# Fitting a nanobody to ferredoxin III

A cysteine flanked by two glycines sits in a loop on ferredoxin III from Desulfuromonadales, the target of this design run. That loop, a helix bearing arginine and lysine, and some neighbouring strands made up most of the site. The binder was a nanobody, edited by a script. Every structure and binding effect described here was computed, and none was measured.

The target, possibly one domain of the full protein: MAVLTGKTRGGADWTPTFAESIDPEKCIGCGRCYKACSRQVLGPMDIEDEENYSTRMVMSIVAPDNCIGCAGCGVTCPKKCFTFTTLEI

The starting nanobody: QVQLVESGGALVQPGGSLRLSCAASGFTSSINNMRWYRQAPGKEREWVAGMNSFIGYTSYEDSVKGRFTISRDDARNTVYLQMNSLKPEDTAVYYCNVGPYGEYWGQGTQVTVSS

Here is the predicted structure of the unmutated complex.
Amino acid sequence: MAVLTGKTRGGADWTPTFAESIDPEKCIGCGRCYKACSRQVLGPMDIEDEENYSTRMVMSIVAPDNCIGCAGCGVTCPKKCFTFTTLEI
Amino acid sequence: QVQLVESGGALVQPGGSLRLSCAASGFTSSINNMRWYRQAPGKEREWVAGMNSFIGYTSYEDSVKGRFTISRDDARNTVYLQMNSLKPEDTAVYYCNVGPYGEYWGQGTQVTVSS
């Protein structure tokens, strides 16, 4: 099964990996991934903590089609919340 | 030692305004995740408002939207809750809560809205 691939400017092999999911249980709402994304793929969302009758902010994928597969969001995430996937062609 | 001290709670008439303050001290790094909770007598503590100042995000519980504003003074490490158009149902002890894990709580300040 072939996946989308490319080359760096210097000719090295490169495979874009697209943001697939963010684990809300791990996310601390720091917003580093939001700041790192140049494509407006991510946005804040409020979720309920059912055990504490409280609400907290986490990051979510709001515009997945804008993703270019740079994986910068995963690199900056201090809690390793992201999964990534390749694009089959 | 990390401390959070709320102030500004008072008795006010319906339709009045108050500004609550939460002064933070003892933190070694910037505080970007900040929240206000409240607890009325005989009820569970409930979330009122939250912000992440790093990304410029604020959010509010439905019953306070348009009336309450959460904000921060970066220079003084102080979180505010501006409460306008106060109603009797806003009567509660108000708590600030900070930290990425919500691990730091203040002692609370009493707000009473009564004619």
């Amino acid at each position: 099964m072939a996946v989308l691939t490319g080359k760096t400017r210097g000719g090295a092999d490169w495979t874009p990996t697209f943001a697939e999911s963010i684990d809300p249980e791990k996310c601390i709402g720091c917003g580093r991934c939001y700041k790192a994304c140049s494509r407006q793929v991510l946005g804040p969302m409020d979720i309920e903590d059912e055990e504490n009758y409280s609400t907290r902010m986490v990051m979510s994928i709001v515009a997945p089609d804008n993703c270019i597969g740079c994986a910068g969001c995963g690199v900056t995430c201090p809690k390793k919340c992201f999964t990534f996937t390749t694009l089959e062609i | 030692q990390v401390q959070l001290v709320e102030s500004g709670g008072a008795l006010v008439q319906p339709g009045g305004s108050l500004r609550l303050s939460c002064a933070a001290s003892g933190f070694t790094s910037s505080i970007n995740n900040m929240r206000w909770y409240r607890q009325a007598p005989g009820k569970e503590r409930e979330w009122v408002a939250g912000m992440n100042s790093f990304i410029g995000y604020t959010s509010y519980e439905d019953s306070v939207k348009g009336r309450f504003t959460i904000s921060r003074d970066d220079a003084r490490n102080t979180v505010y809750l501006q409460m306008n158009s106060l109603k009797p149902e806003d009567t509660a002890v108000y708590y600030c809560n900070v930290g990425p894990y919500g691990e730091y709580w203040g002692q609370g300040t009493q707000v009473t809205v009564s004619s």

Residues are numbered sequentially along each chain, not by an antibody scheme. Edits were always to the nanobody, and each mutant was compared with the working design, the best up to that point.

At the start, the nanobody's CDR1 loop touched the target's Gly29, CDR2 reached from there across the helix to the strands, and CDR3 lay against the target's Ile28 and Lys79. Framework residues rested on the target's Tyr53, Ser54 and Thr55.

## 1. Positions 33 and 54

Changing asparagine 33 to valine and phenylalanine 54 to leucine gave a far poorer predicted binder. In CDR1, Asn33 had hydrogen-bonded to the backbone of the target's Gly29, which valine's side chain cannot do. In CDR2, Phe54 had rested on the target's Gly31 and Lys35. The mutant had no reliable pose, so neither edit could be singled out.

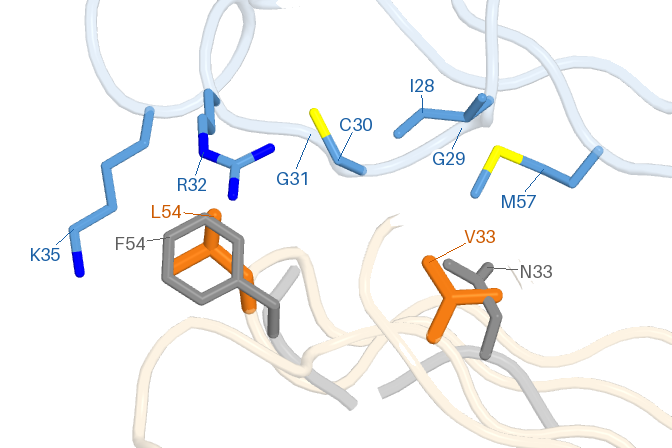
Asparagine 33 to valine and phenylalanine 54 to leucine near the target's Gly29, Gly31 and Lys35, with old side chains gray, new ones orange and target residues blue. Dashes in these pictures mark polar contacts in a single prediction; the discussion ignores those that don't recur across predictions.

## 2. Positions 54 and 59

With phenylalanine 54 to valine and serine 59 to arginine, predicted affinity was lower. Val54 still touched the target's Gly31 and Lys35 but lost the backbone hydrogen bond to that lysine. Arg59 replaced a hydrogen bond to the target's Asp46 with a salt bridge. New hydrogen bonds appeared elsewhere, but the nanobody's Asn33, Glu44 and Trp47 lost contacts, which may have outweighed the gains.

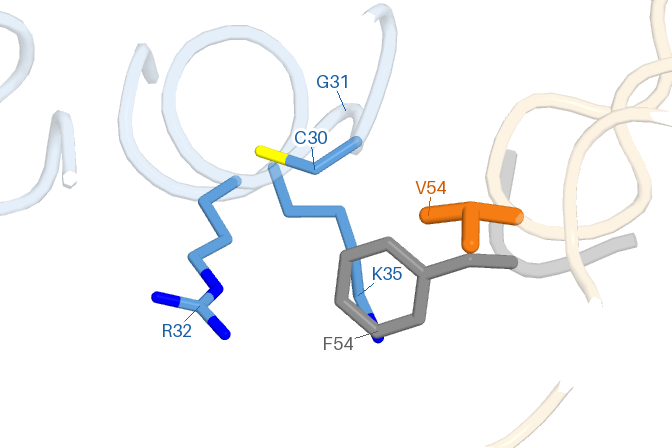
Phenylalanine 54 to valine beside the target's Gly31 and Lys35.

## 3. Positions 52 and 57

Asparagine 52 to glutamine, paired with tyrosine 57 to methionine, scored far below the working design. Both sit in CDR2. Asn52 had hydrogen-bonded to the target's Gly29 backbone, while Tyr57 had covered the target's Pro44 and Met57 and hydrogen-bonded to its Asp46. No dependable pose emerged. Moving one amide outward while removing the tyrosine's ring and hydroxyl may have loosened both attachments.

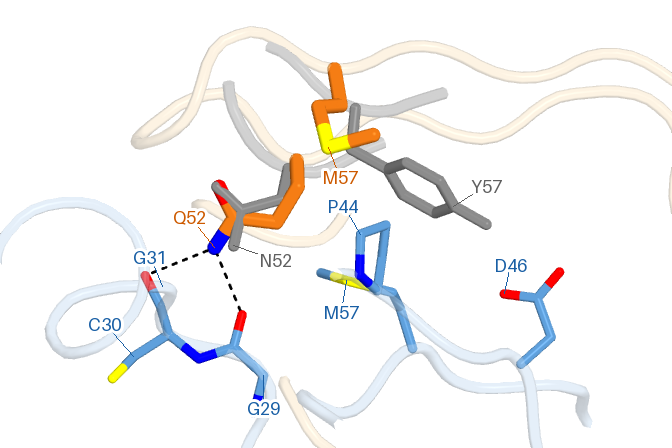
Asparagine 52 to glutamine and tyrosine 57 to methionine near the target's Gly29, Pro44, Asp46 and Met57.

## 4. Positions 54 and 100

Phenylalanine 54 to leucine, together with proline 100 to aspartate, had a large positive predicted effect. In CDR3, Pro100 had simply leaned on the target's Ile28; Asp100 touched its Cys30 and formed a salt bridge with its Arg32. Leu54 stayed against the target's Gly31 and Lys35, without the backbone hydrogen bond. The nanobody's Asn52 gained a hydrogen bond to the target's Cys30 backbone, and its Tyr101 left the target's Lys79.

The charge pair was a plausible source of the gain, particularly as leucine had also appeared in mutant 1, but neither edit was tested alone. Both entered the working design.

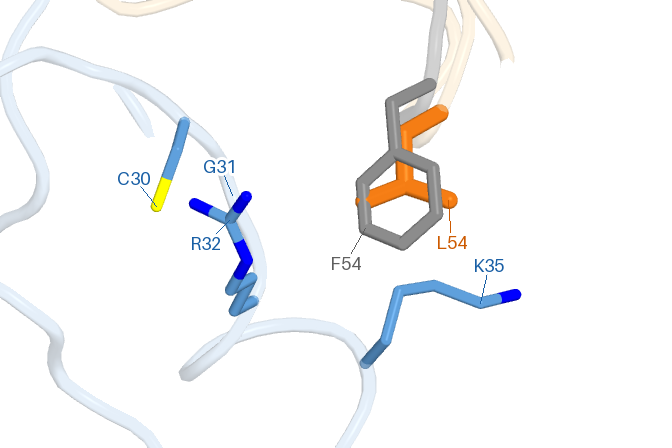
Phenylalanine 54 to leucine beside the target's Gly31, Arg32 and Lys35.

## 5. Positions 55 and 101

The mutant combining isoleucine 55 to alanine and tyrosine 101 to lysine was far inferior by the score. In CDR2, Ile55 had nestled among the target's Gly31, Tyr34, Pro44 and Met57, and in CDR3, Tyr101 had touched its Ile28. The new pose was uncertain. Alanine probably left a hydrophobic patch underfilled, while lysine brought positive charge near the target's Lys79.

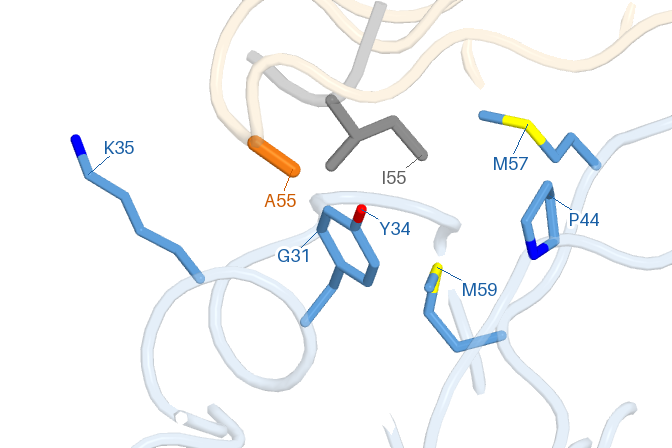
Isoleucine 55 to alanine among the target's Gly31, Tyr34, Pro44 and Met57.

## 6. Positions 100 and 101

Predicted affinity was much lower after aspartate 100 to serine and tyrosine 101 to asparagine. Serine lacks the charge that had paired with the target's Arg32, and asparagine offers less surface to its Ile28 than a tyrosine ring. The mutant could not be placed with confidence, perhaps because CDR3 had given up both holds.

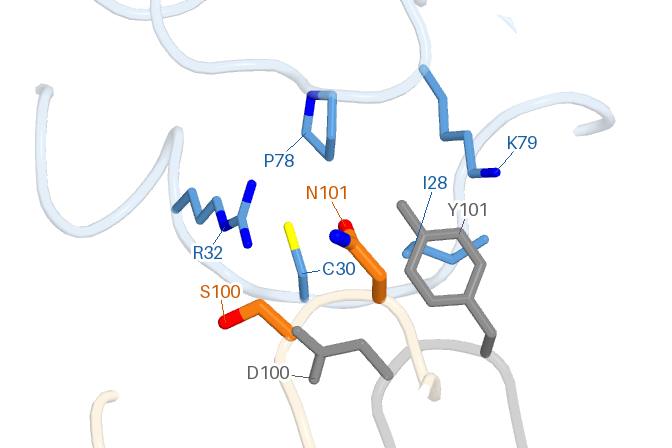
Aspartate 100 to serine and tyrosine 101 to asparagine near the target's Ile28, Arg32 and Lys79.

## 7. Positions 59 and 101

Serine 59 to arginine and tyrosine 101 to arginine made a much poorer predicted binder. Arg59 again formed a salt bridge with the target's Asp46, and Arg101 kept the contact with its Ile28, which the nanobody's Asp100 now touched too. However, the framework's Trp47 lost a backbone hydrogen bond to the target's Tyr53. Both mutants with Arg59 had lost a Trp47 contact, hinting that the long side chain disturbed this edge. Arg101 may also have been repelled by the target's Lys79.

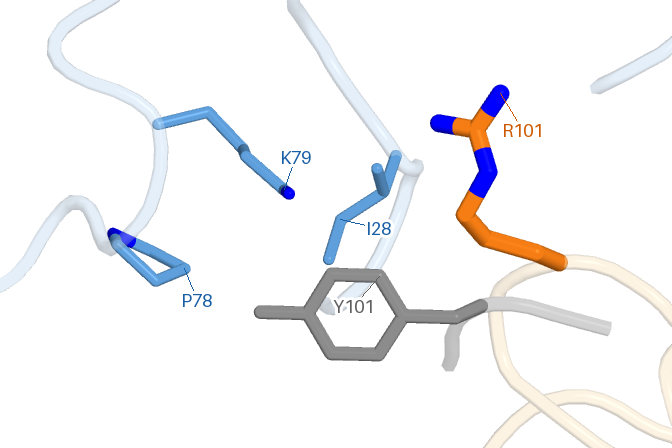
Tyrosine 101 to arginine beside the target's Ile28 and Lys79.

## 8. Positions 100 and 101

For aspartate 100 to valine with tyrosine 101 to arginine, the predicted effect was strongly negative. Valine could not maintain the salt bridge to the target's Arg32, and arginine replaced the ring on its Ile28. There was no trustworthy pose, but turning this CDR3 pair from negative to positive seemed a poor match for a basic surface.

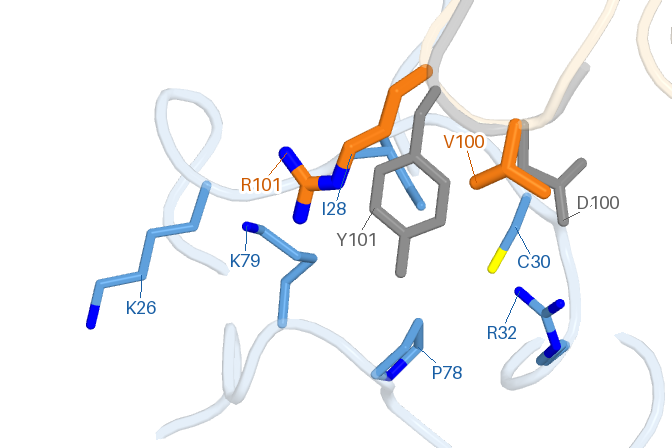
Aspartate 100 to valine and tyrosine 101 to arginine, laid onto the earlier design's pose near the target's Ile28, Arg32 and Lys79.

## 9. Positions 52 and 55

With asparagine 52 to methionine and isoleucine 55 to valine, the mutant scored above the working design. Asn52 had hydrogen-bonded to the backbone of the target's Gly29 and Cys30. Met52 gave up those bonds and lay along the target's Gly29, Pro44, Met57, Val58 and Met59. Val55 stayed on the target's Tyr34 and Pro44, trading its Gly31 and Met57 for its Met59. The nanobody's Asn32, Asn33 and Leu54 also gained contacts.

A flexible, nonpolar side chain seemed to suit this greasy surface, and the smaller valine may have made room for it. Both edits were carried forward.

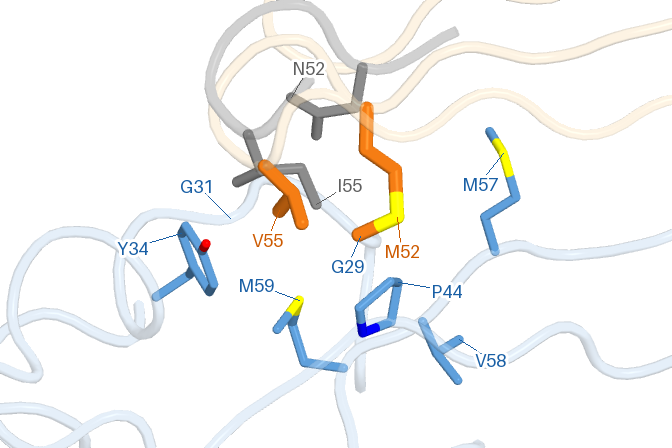
Asparagine 52 to methionine and isoleucine 55 to valine against the target's Tyr34, Pro44, Met57 and Met59.

## 10. Positions 33 and 101

Asparagine 33 to valine plus tyrosine 101 to aspartate proved superior by the score. Val33 rested on the target's Gly29, where asparagine had hydrogen-bonded to the backbone of that glycine and Ile28. Asp101 gave up tyrosine's contact with the target's Ile28 and formed a salt bridge with its Lys79, consistent with the poor showing of positive charges here.

Both edits were kept. The working design now held both edits of mutant 1, suggesting that their effects depended on the surrounding residues.

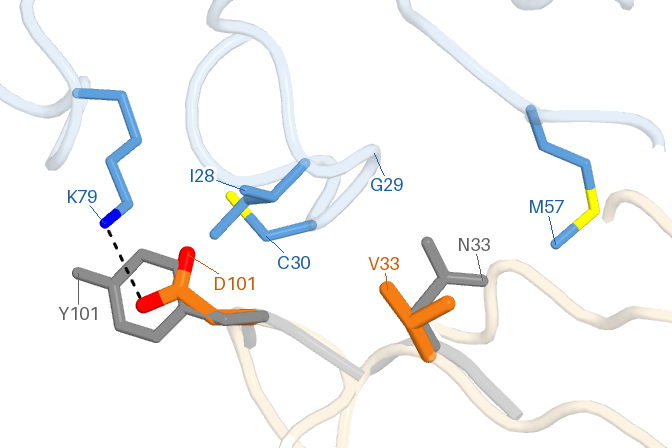
Asparagine 33 to valine and tyrosine 101 to aspartate near the target's Ile28, Gly29 and Lys79.

## 11. Positions 50 and 55

Glycine 50 to tryptophan and valine 55 to lysine left predicted affinity far lower. In CDR2, Gly50 had only grazed the target's Met57, while Val55 had sat against its Tyr34, Pro44 and Met59. No clear pose was found. Tryptophan may have lacked room, and lysine would have put a charge on a largely nonpolar patch.

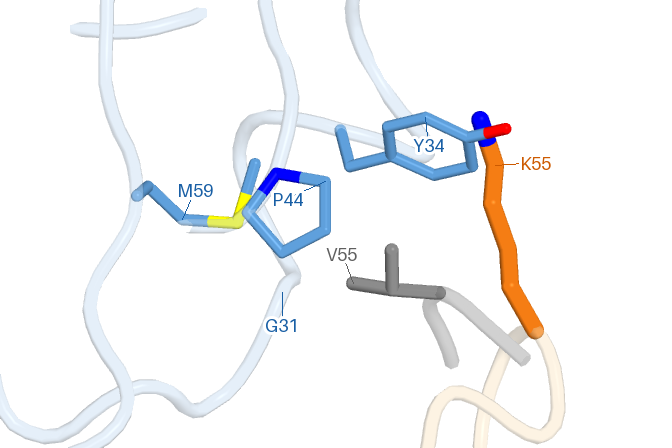
Valine 55 to lysine, laid onto the earlier design's pose near the target's Tyr34, Pro44 and Met59.

## 12. Positions 52 and 54

Methionine 52 to alanine, alongside leucine 54 to phenylalanine, scored well below the working design, by a wide margin. Alanine is too short to span the target's Gly29, Pro44, Met57 and Met59 as methionine had. Phenylalanine restored the original ring where leucine had met the target's Gly31, Arg32 and Lys35. Without a reliable pose, lost hydrophobic packing was only a likely explanation.

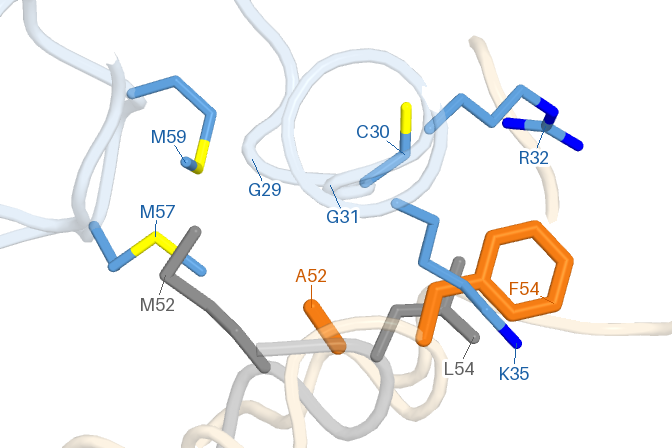
Methionine 52 to alanine and leucine 54 to phenylalanine near the target's Gly29, Lys35, Met57 and Met59.

## 13. Positions 50 and 51

The predicted effect of glycine 50 to aspartate and methionine 51 to tryptophan was large and negative. Both original residues had scarcely brushed the target's Met57, so lost contacts did not explain the result. The pose was unresolved; added charge and bulk at the base of CDR2 might have distorted the loop.

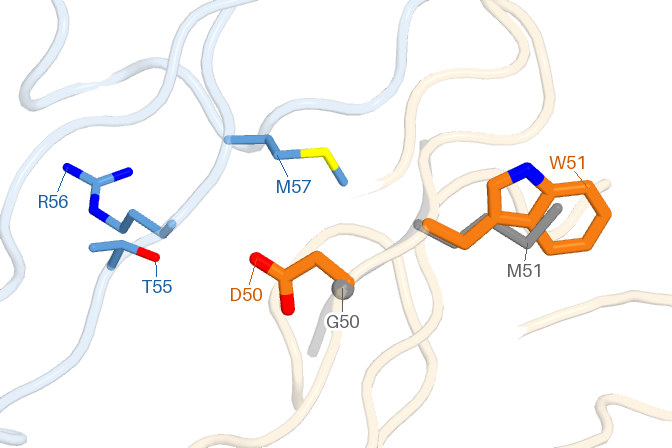
Glycine 50 to aspartate and methionine 51 to tryptophan near the target's Thr55, Arg56 and Met57.

## 14. Positions 54 and 57

Leucine 54 to methionine with tyrosine 57 to phenylalanine was far inferior by the score. Met54 kept the target's Arg32 and Lys35 but lost its Gly31. Phe57 touched the target's Tyr34 and Pro44, no longer reaching its Asp46 or Met57. Removing the hydroxyl abolished a hydrogen bond to that aspartate, a plausible cost, though the methionine could have contributed.

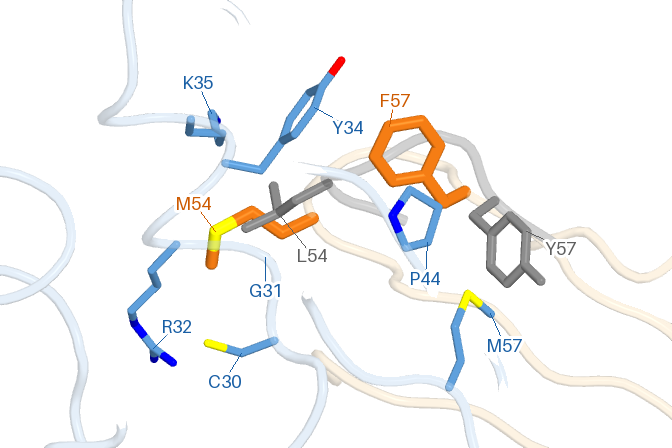
Leucine 54 to methionine and tyrosine 57 to phenylalanine near the target's Arg32, Tyr34, Lys35 and Pro44.

## 15. Positions 55 and 100

Changing valine 55 to glycine and aspartate 100 to serine produced a far poorer predicted binder. Glycine left no side chain for the target's Tyr34, Pro44 and Met59, and serine had no charge for its Arg32. Either loss could have accounted for the lack of a convincing pose.

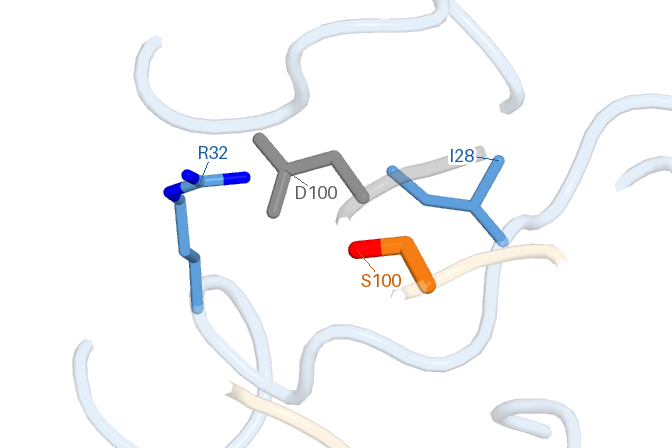
Aspartate 100 to serine beside the target's Ile28 and Arg32.

## 16. Positions 32 and 55

After asparagine 32 to aspartate and valine 55 to tyrosine, predicted affinity was much lower. In CDR1, Asn32 had touched the target's Cys30, and aspartate added a charge at that spot. Tyrosine may have been too large for valine's niche among the target's Tyr34, Pro44 and Met59, although the pose was too uncertain to tell.

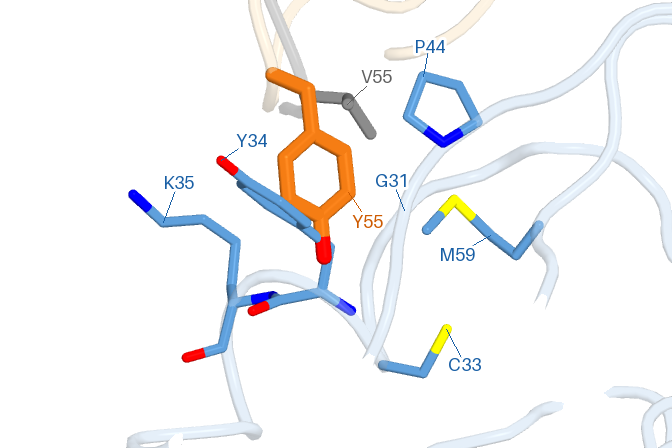
Valine 55 to tyrosine, laid onto the earlier design's pose near the target's Tyr34, Pro44 and Met59.

## 17. Positions 54 and 59

Leucine 54 to phenylalanine and serine 59 to glycine scored far below the working design. Ser59 had touched the target's Met57 and hydrogen-bonded to its Asp46, and glycine removed the side chain responsible. Phenylalanine added bulk beside the target's Gly31, Arg32 and Lys35. With no dependable pose, the two effects could not be separated.

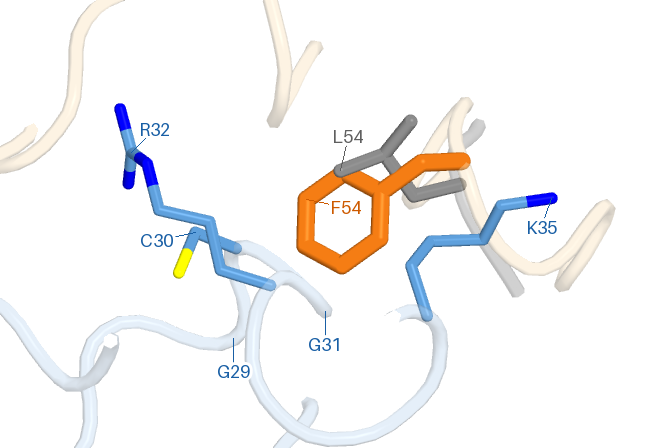
Leucine 54 to phenylalanine, laid onto the earlier design's pose near the target's Gly31, Arg32 and Lys35.

## The best design

Mutant 10 was the best overall, scoring far above the start with a confidently predicted interface. It carried Val33, Met52, Leu54, Val55, Asp100 and Asp101.

Its sequence: QVQLVESGGALVQPGGSLRLSCAASGFTSSINVMRWYRQAPGKEREWVAGMMSLVGYTSYEDSVKGRFTISRDDARNTVYLQMNSLKPEDTAVYYCNVGDDGEYWGQGTQVTVSS

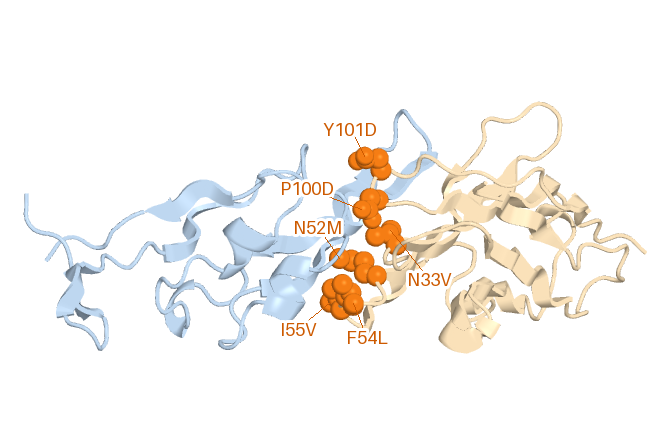
The whole final complex, with the target pale blue, the nanobody pale orange and side chains that differ from the start as orange spheres.

## What this target wants

Because edits came in pairs, these preferences are inferences. The predictions favored acidic residues at CDR3 positions 100 and 101, facing the target's Arg32 and Lys79. In CDR2, they favored a long nonpolar side chain at 52 and a compact, branched one at 55, together covering the target's Tyr34, Pro44, Met57 and Met59.

Leucine at 54, against the helix, and valine at 33, on the glycine-flanked loop, suited the final setting but had not helped as a pair at the start. The nanobody's Tyr57 and Ser59 supplied hydroxyls to the target's Asp46, while its framework Trp47 held the neighbouring strand.

The predictions argued against positive charge at 101, losing the acid at 100, shortening 52, and tiny, charged or aromatic residues at 55. They also discouraged enlarging 50 or 51 and removing either hydroxyl. Arginine at 59 appeared only in poorer predicted binders despite its salt bridge, so a new contact is best judged together with what it displaces.